Side-chain swaps in a minibinder against a TRAM domain

The target was the TRAM domain of tRNA-2-methylthio-N(6)-dimethylallyladenosine synthase from Rhodopseudomonas palustris.

Target sequence: KAAIGQTVDVLFERAGRKPGQIVGRTAYLQPAHVFPGPMFLGPGMAPDSLVGQILPVRVDSLERYSLLGELAA

Starting binder sequence: SAREREHLELRRNLILEAKARGYSAEDVGGARYDVMAEAGLNGYEPPSPAEFRRVQARLVELLRNDPAGFERAYREGDRKDRAWRARQ

Predicted complex (target, then binder):
């Protein structure tokens, strides 16, 4: 399980519904919703370029079944 | 942990294998939901480690040995997911 401020590994699975959003799941299949931003996406790159990658995500907030976070360096 | 990384890598490898066969990561997600539902699992809650391994093995079997079955699973998973959301 994850706590706010903790960094957890996430396998990204698909583009999210919101612009700039990508979604994945932790090792426990907990959904993670992430907006990587321009630091991690180059100009002209879509969020789905991260699909299939395991990347560290810092937890910003927790929902009933999911987390919201941002890519950690 | 090493166990968590191993589980993540197993899932990543399945997605990569599916993409090599012309499917999307979303297709894998739909198929997983269907396989979990047929096993009596809630696709929106974390499964136990044993449940994870059972579902993962089934998905690998379908993808490698029964691609028509894999395709039926992801279509059925999408349908079941839409039906579940409509009830919420």
């Amino acid at each position: 399980k994850a706590a706010i401020g903790q960094t957890v590994d996430v396998l990204f699975e698909r583009a999210g519904r919101k612009p700039g959003q990508i979604v994945g799941r932790t090792a426990y299949l907990q959904p993670a919703h992430v907006f990587p931003g321009p630091m991690f996406l180059g100009p002209g790159m879509a969020p789905d370029s991260l699909v299939g990658q395991i990347l560290p995500v810092r937890v910003d907030s927790l929902e009933r079944y999911s987390l919201l976070g941002e890519l950690a360096a | 942990s090493a166990r968590e990384r191993e589980h993540l890598e197993l899932r990543r490898n399945l997605i990569l294998e599916a993409k090599a066969r012309g499917y999307s990561a979303e297709d894998v997600g739909g198929a997983r939901y269907d396989v979990m539902a047929e096993a009596g699992l809630n696709g929106y809650e974390p499964p136990s480690p044993a449940e994870f391994r059972r579902v993962q093995a089934r998905l690998v079997e379908l993808l490698r040995n029964d691609p028509a079955g894999f395709e039926r699973a992801y279509r059925e998973g999408d349908r079941k997911d839409r039906a579940w959301r409509a009830r919420q």

All structures and binding outcomes described here were predicted by computer, and none was measured.

The first mutant gave the binder R11→F in helix 1, and it was predicted to bind worse than the starting design, which served as the baseline. The swap replaced a flexible, positively charged side chain with a rigid hydrophobic ring. Neither binder could be placed reliably on the target, so no particular contact could be blamed.

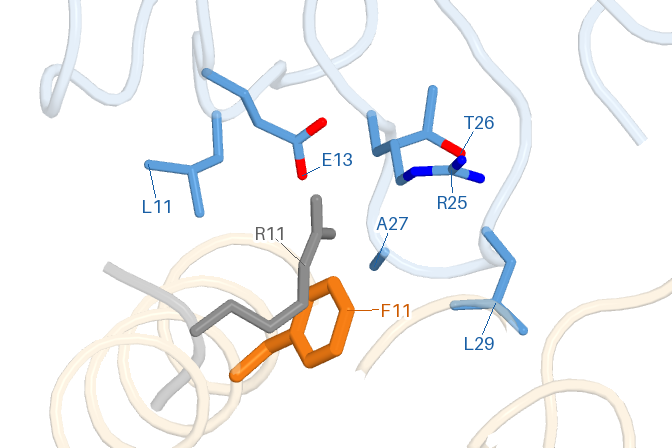
Binder swap R11→F, with the old side chain in gray, the new one in orange, and target residues including E13, R25 and L29 in blue. The close-ups each come from a single predicted structure, whose polar contacts are dashed; only those that persist from model to model count as bonds in the text.

For L8→V, also in helix 1, the computed result was weaker binding. Valine is shorter than leucine and branches close to the backbone, which suits a helix less well. Either property might have mattered, but the binding geometry was too uncertain to tell.

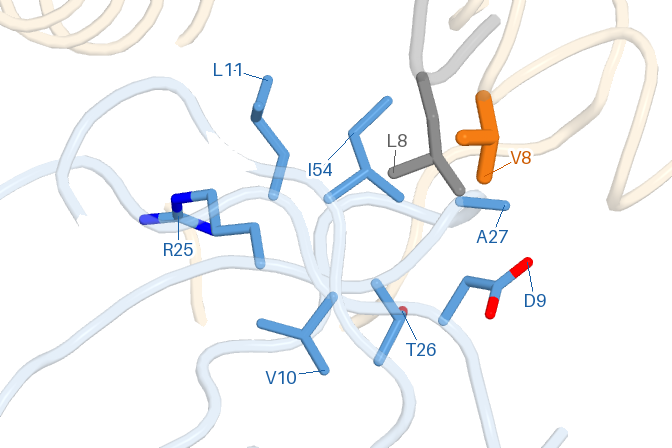
Binder swap L8→V, with target residues including D9, L11, A27 and I54.

According to the prediction, the L8→W mutant bound worse than the baseline. Again there were no trustworthy contacts to compare. With both a smaller and a larger hydrophobic residue disfavored, a reasonable inference was that this position depended on the size and shape of leucine.

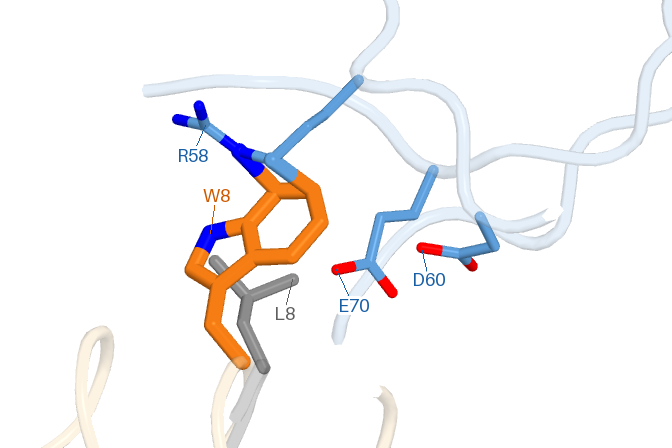
Binder swap L8→W, with the old binder laid onto the new pose and target R58, D60 and E70 drawn.

Relative to the baseline, a mutant with E45→M in a binder loop probably bound about the same. Its placement remained unresolved, and trading a negative charge for a nonpolar side chain brought no evident benefit, so E45 stayed.

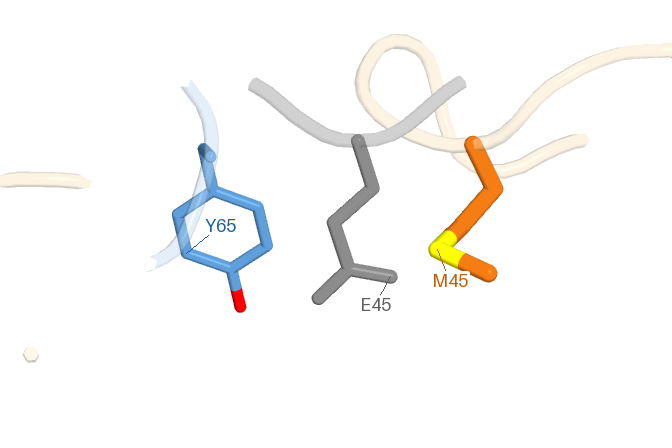
Binder swap E45→M, with target Y65.

Given R11→Y + E26→D + E45→R, the binder was expected to bind worse. These swaps put an aromatic ring in helix 1, shortened an acidic side chain in helix 2 and reversed a charge in the loop. With no dependable model of the complex, this mutant alone could not show which was responsible.

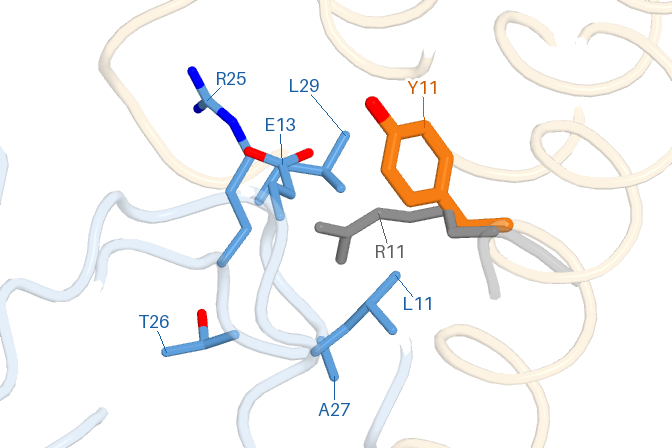
The R11→Y swap of the combined mutant, with target residues including E13, R25 and L29.

The calculation for R5→Y in helix 1 gave weaker binding. The binder lost a positive charge and gained a ring that favors helices less than arginine does, but its position on the target was too uncertain to supply an explanation.

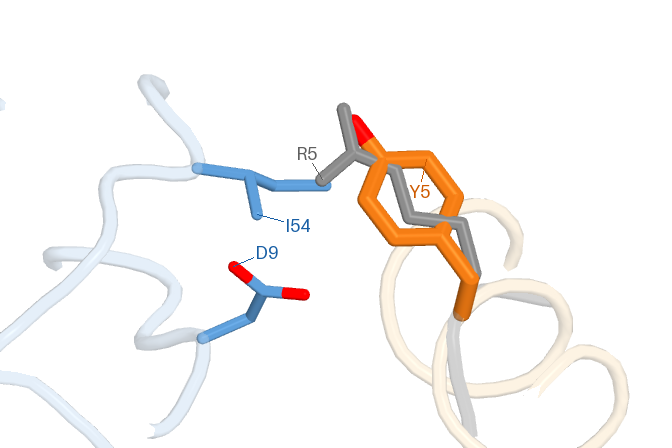
Binder swap R5→Y, with target D9 and I54.

The prediction for R11→Y on its own was worse binding than the baseline. This swap could therefore have accounted for the earlier combined result, though that did not clear its companions. Contacts remained unreadable, but phenylalanine and tyrosine together suggested that binder position 11 was a poor home for an aromatic ring.

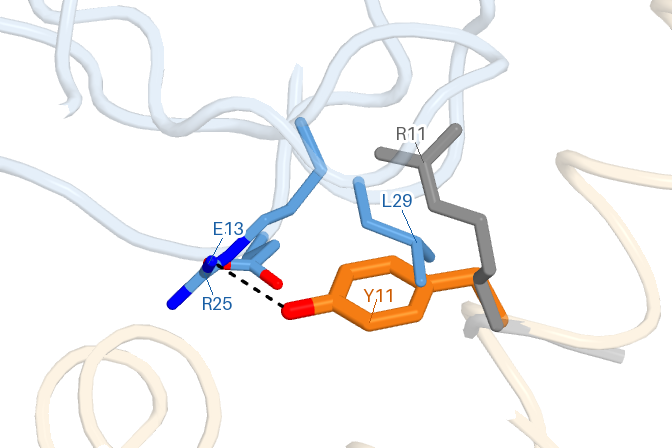
Binder swap R11→Y, with the old binder laid onto the new pose and target E13, R25 and L29 drawn.

Compared with the baseline, R11→Q was predicted to bind about equally well. This mutant did settle into a credible arrangement, with its glutamine hydrogen bonding to the backbone of target T26 and resting against target L29. A long, neutral polar residue could apparently stand in for arginine here, but it offered no advantage and was not kept.

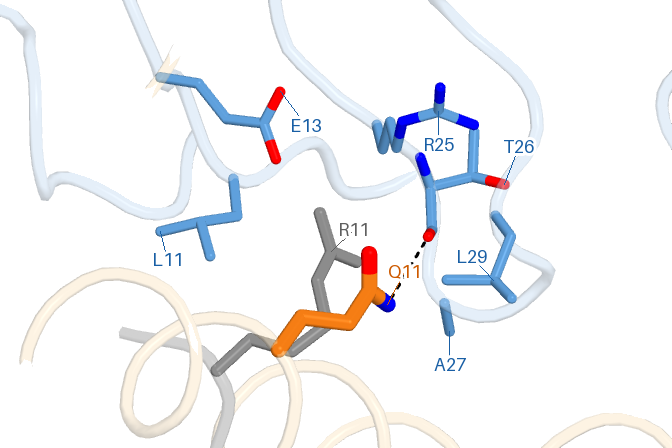
Binder swap R11→Q, with target residues including T26 and L29.

With R32→T in helix 2, the binder was expected to bind better, and this mutant became the baseline. Unlike the starting design, it had a well-defined position on the target, although T32 only grazed target L29. So small a contact suggested that the benefit lay in removing arginine, whose bulk or charge may have hindered the approach of helix 2.

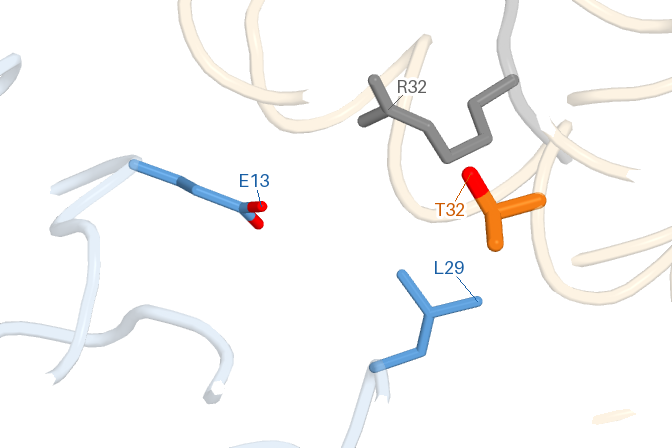
Binder swap R32→T, with target E13 and L29.

Computed for R11→S on this new baseline, binding was weaker. Binder R11 had formed a salt bridge with target E13 and lain against target L29, despite the nearby positive charge of target R25. With serine, the complex could no longer be modelled reliably. Serine was probably too short to replace those contacts, which fitted the earlier tolerance of the longer glutamine. R11 was retained.

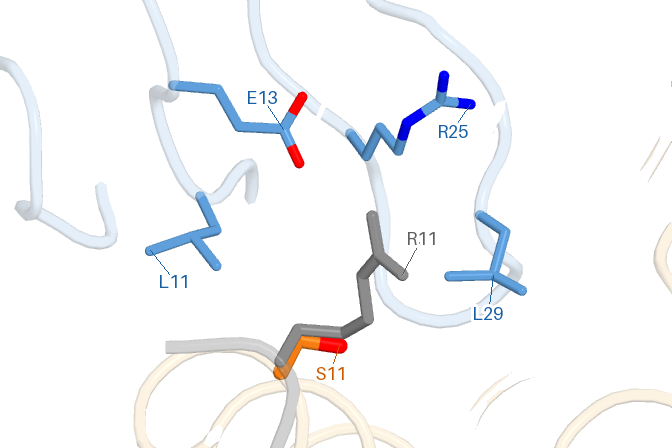
Binder swap R11→S, with target L11, E13, R25 and L29.

According to the prediction, the loop mutant P47→V bound better than the baseline, and it was carried forward. Proline had rested against target Y28. Valine kept that contact, reached target L29 and formed a backbone-to-backbone hydrogen bond with Y28. Proline has no amide hydrogen to donate, so restoring one plausibly allowed this pairing. The surroundings adjusted too: binder P46 moved from target Y28 to Q30, the backbone of binder G43 hydrogen bonded to target R25, and binder V55 met target L29.

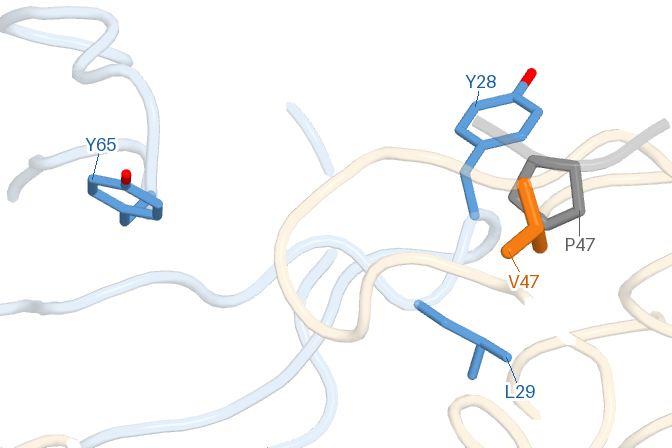
Binder swap P47→V, with target Y28, L29 and Y65.

Relative to that baseline, V47→L was modelled as binding about the same. Leucine preserved the backbone bond to target Y28 and the contact with L29 but stopped packing against Y28. Elsewhere, binder R12 gained a hydrogen bond to the backbone of target G52, while binder I15 lost contact with target L11. The backbone pairing seemed to matter more than the exact shape of the side chain, and V47 stayed.

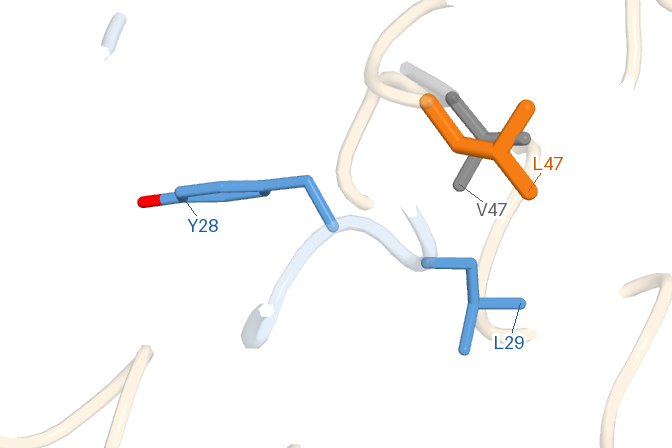
Binder swap V47→L, with target Y28 and L29.

Once given Y23→F, the binder was predicted to bind better, and the swap joined the baseline. It removed a hydroxyl from the loop between helices 1 and 2, where neither ring made a lasting contact with the target. The gains appeared elsewhere: binder H7 packed against target Y28, binder T32 against target R25, and the backbone of binder E26 hydrogen bonded to that of target E13. The effect was presumably indirect, perhaps through how the two helices sat together.

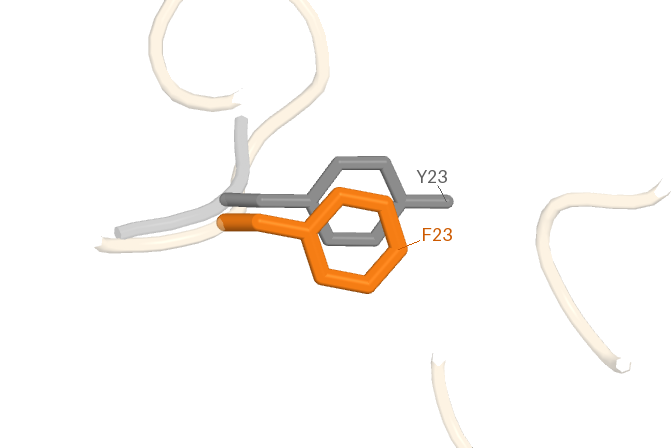
Binder swap Y23→F, with no target residue near enough to be drawn.

For the loop swap G43→P, the computation gave tighter binding, making this the next baseline. In the preceding model, glycine had only brushed target R25, L29 and P31. Proline made a backbone hydrogen bond to R25, and binder T32 settled against target L29, although binder E4 lost its hydrogen bond to target Y28. Glycine had also bonded to R25 in an earlier model, so the more rigid proline may have steadied a loop shape that glycine adopted less consistently.

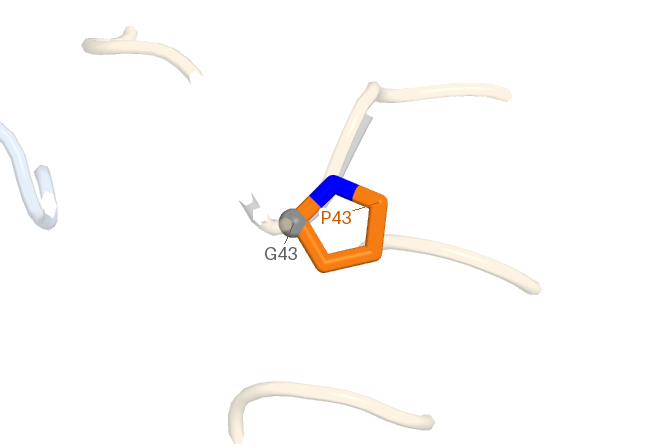
Binder swap G43→P, with no target residue within drawing distance.

By prediction, the P43→Y mutant bound worse than the baseline. Tyrosine hydrogen bonded to target R25 and lay against it, replacing the bond from the proline backbone. Contacts along helix 1 also changed: binder E4 regained its bond to target Y28 and binder L8 met target V10 and L11, but binder H7 lost its hydrogen bond to the target A27 backbone and its packing against A27 and Y28. Those losses, or a looser loop, may have outweighed the new contacts. P43 was kept.

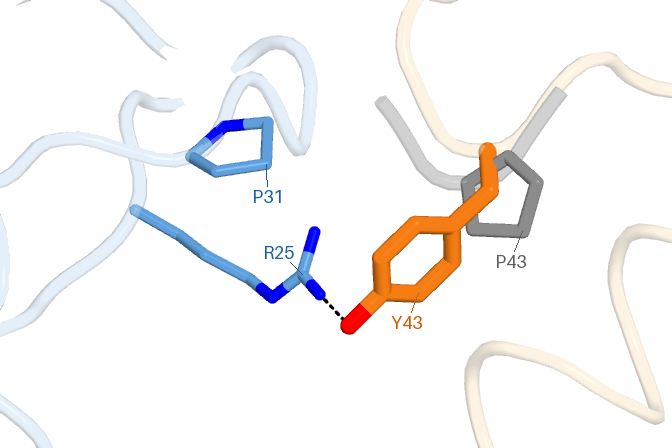
Binder swap P43→Y, with target R25 and P31.

Against the baseline, R3→M + R5→D + I15→M, all in helix 1, gave better predicted binding, and the swaps were kept together. Binder M15 retained the contact that isoleucine had made with target L11 and extended to E13. M3, like the arginine before it, only skimmed target Y28. Binder R5 had lacked a stable partner, whereas D5 sat near target D9, a pairing of like charges that would normally be unfavorable. Binder E4 also recovered its hydrogen bond to target Y28. The longer reach of M15 was one plausible contributor, but none of these swaps was tested alone, so the credit belonged to the set.

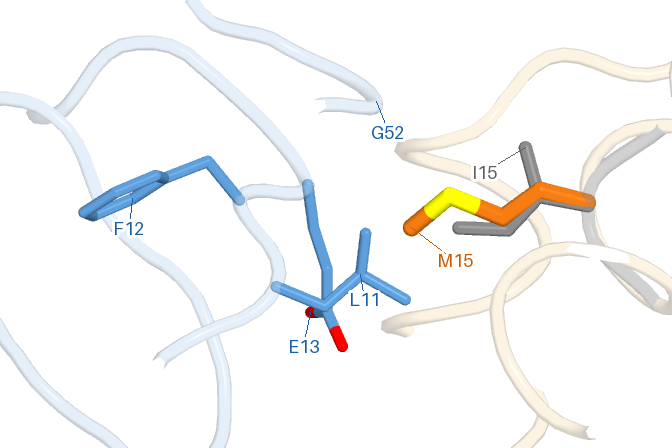
The I15→M swap of the combined mutant, with target L11, F12, E13 and G52.

That mutant was the best design overall, with predicted binding far better than that of the start. It carried R3→M + R5→D + I15→M + Y23→F + R32→T + G43→P + P47→V.

Final binder sequence: SAMEDEHLELRRNLMLEAKARGFSAEDVGGATYDVMAEAGLNPYEPVSPAEFRRVQARLVELLRNDPAGFERAYREGDRKDRAWRARQ

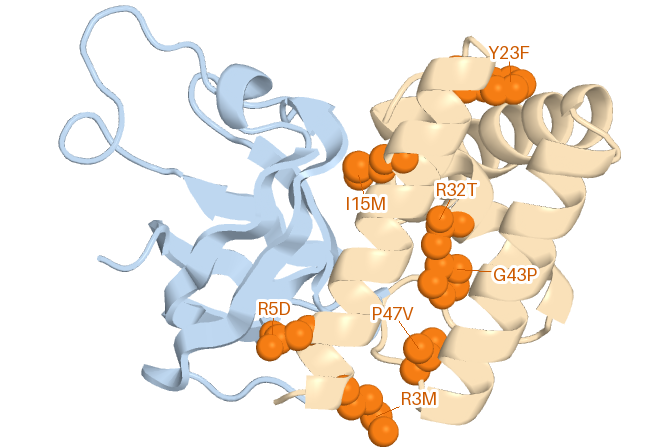
The whole final complex, with the target in pale blue, the binder in pale orange and side chains that differ from the start as orange spheres.

The predictions favored a binder that surrounded target L29 with nonpolar surface, supplied by M36, V47, F52, V55 and the stalk of R11, and that paired backbones at binder V47 with target Y28 and at binder E26 with target E13. Along helix 1, the polar E4 and H7 hydrogen bonded to target Y28 and A27, while L8, R12 and M15 covered the patch around target L11 and I54. Farther out, binder Y44 and W84 laid aromatic rings against target Y65, and binder Q88 hydrogen bonded to target R64, though those binder positions were never varied.

Among the binder positions tested, the predictions favored leucine at 8, a long polar side chain at 11, phenylalanine at 23, the compact threonine at 32, proline at 43, and an aliphatic residue with a free backbone amide at 47. They argued against aromatic rings at 5, 8, 11 and 43, short replacements at 8 and 11, arginine at 32, and proline at 47, where the backbone was better left free to pair with the target.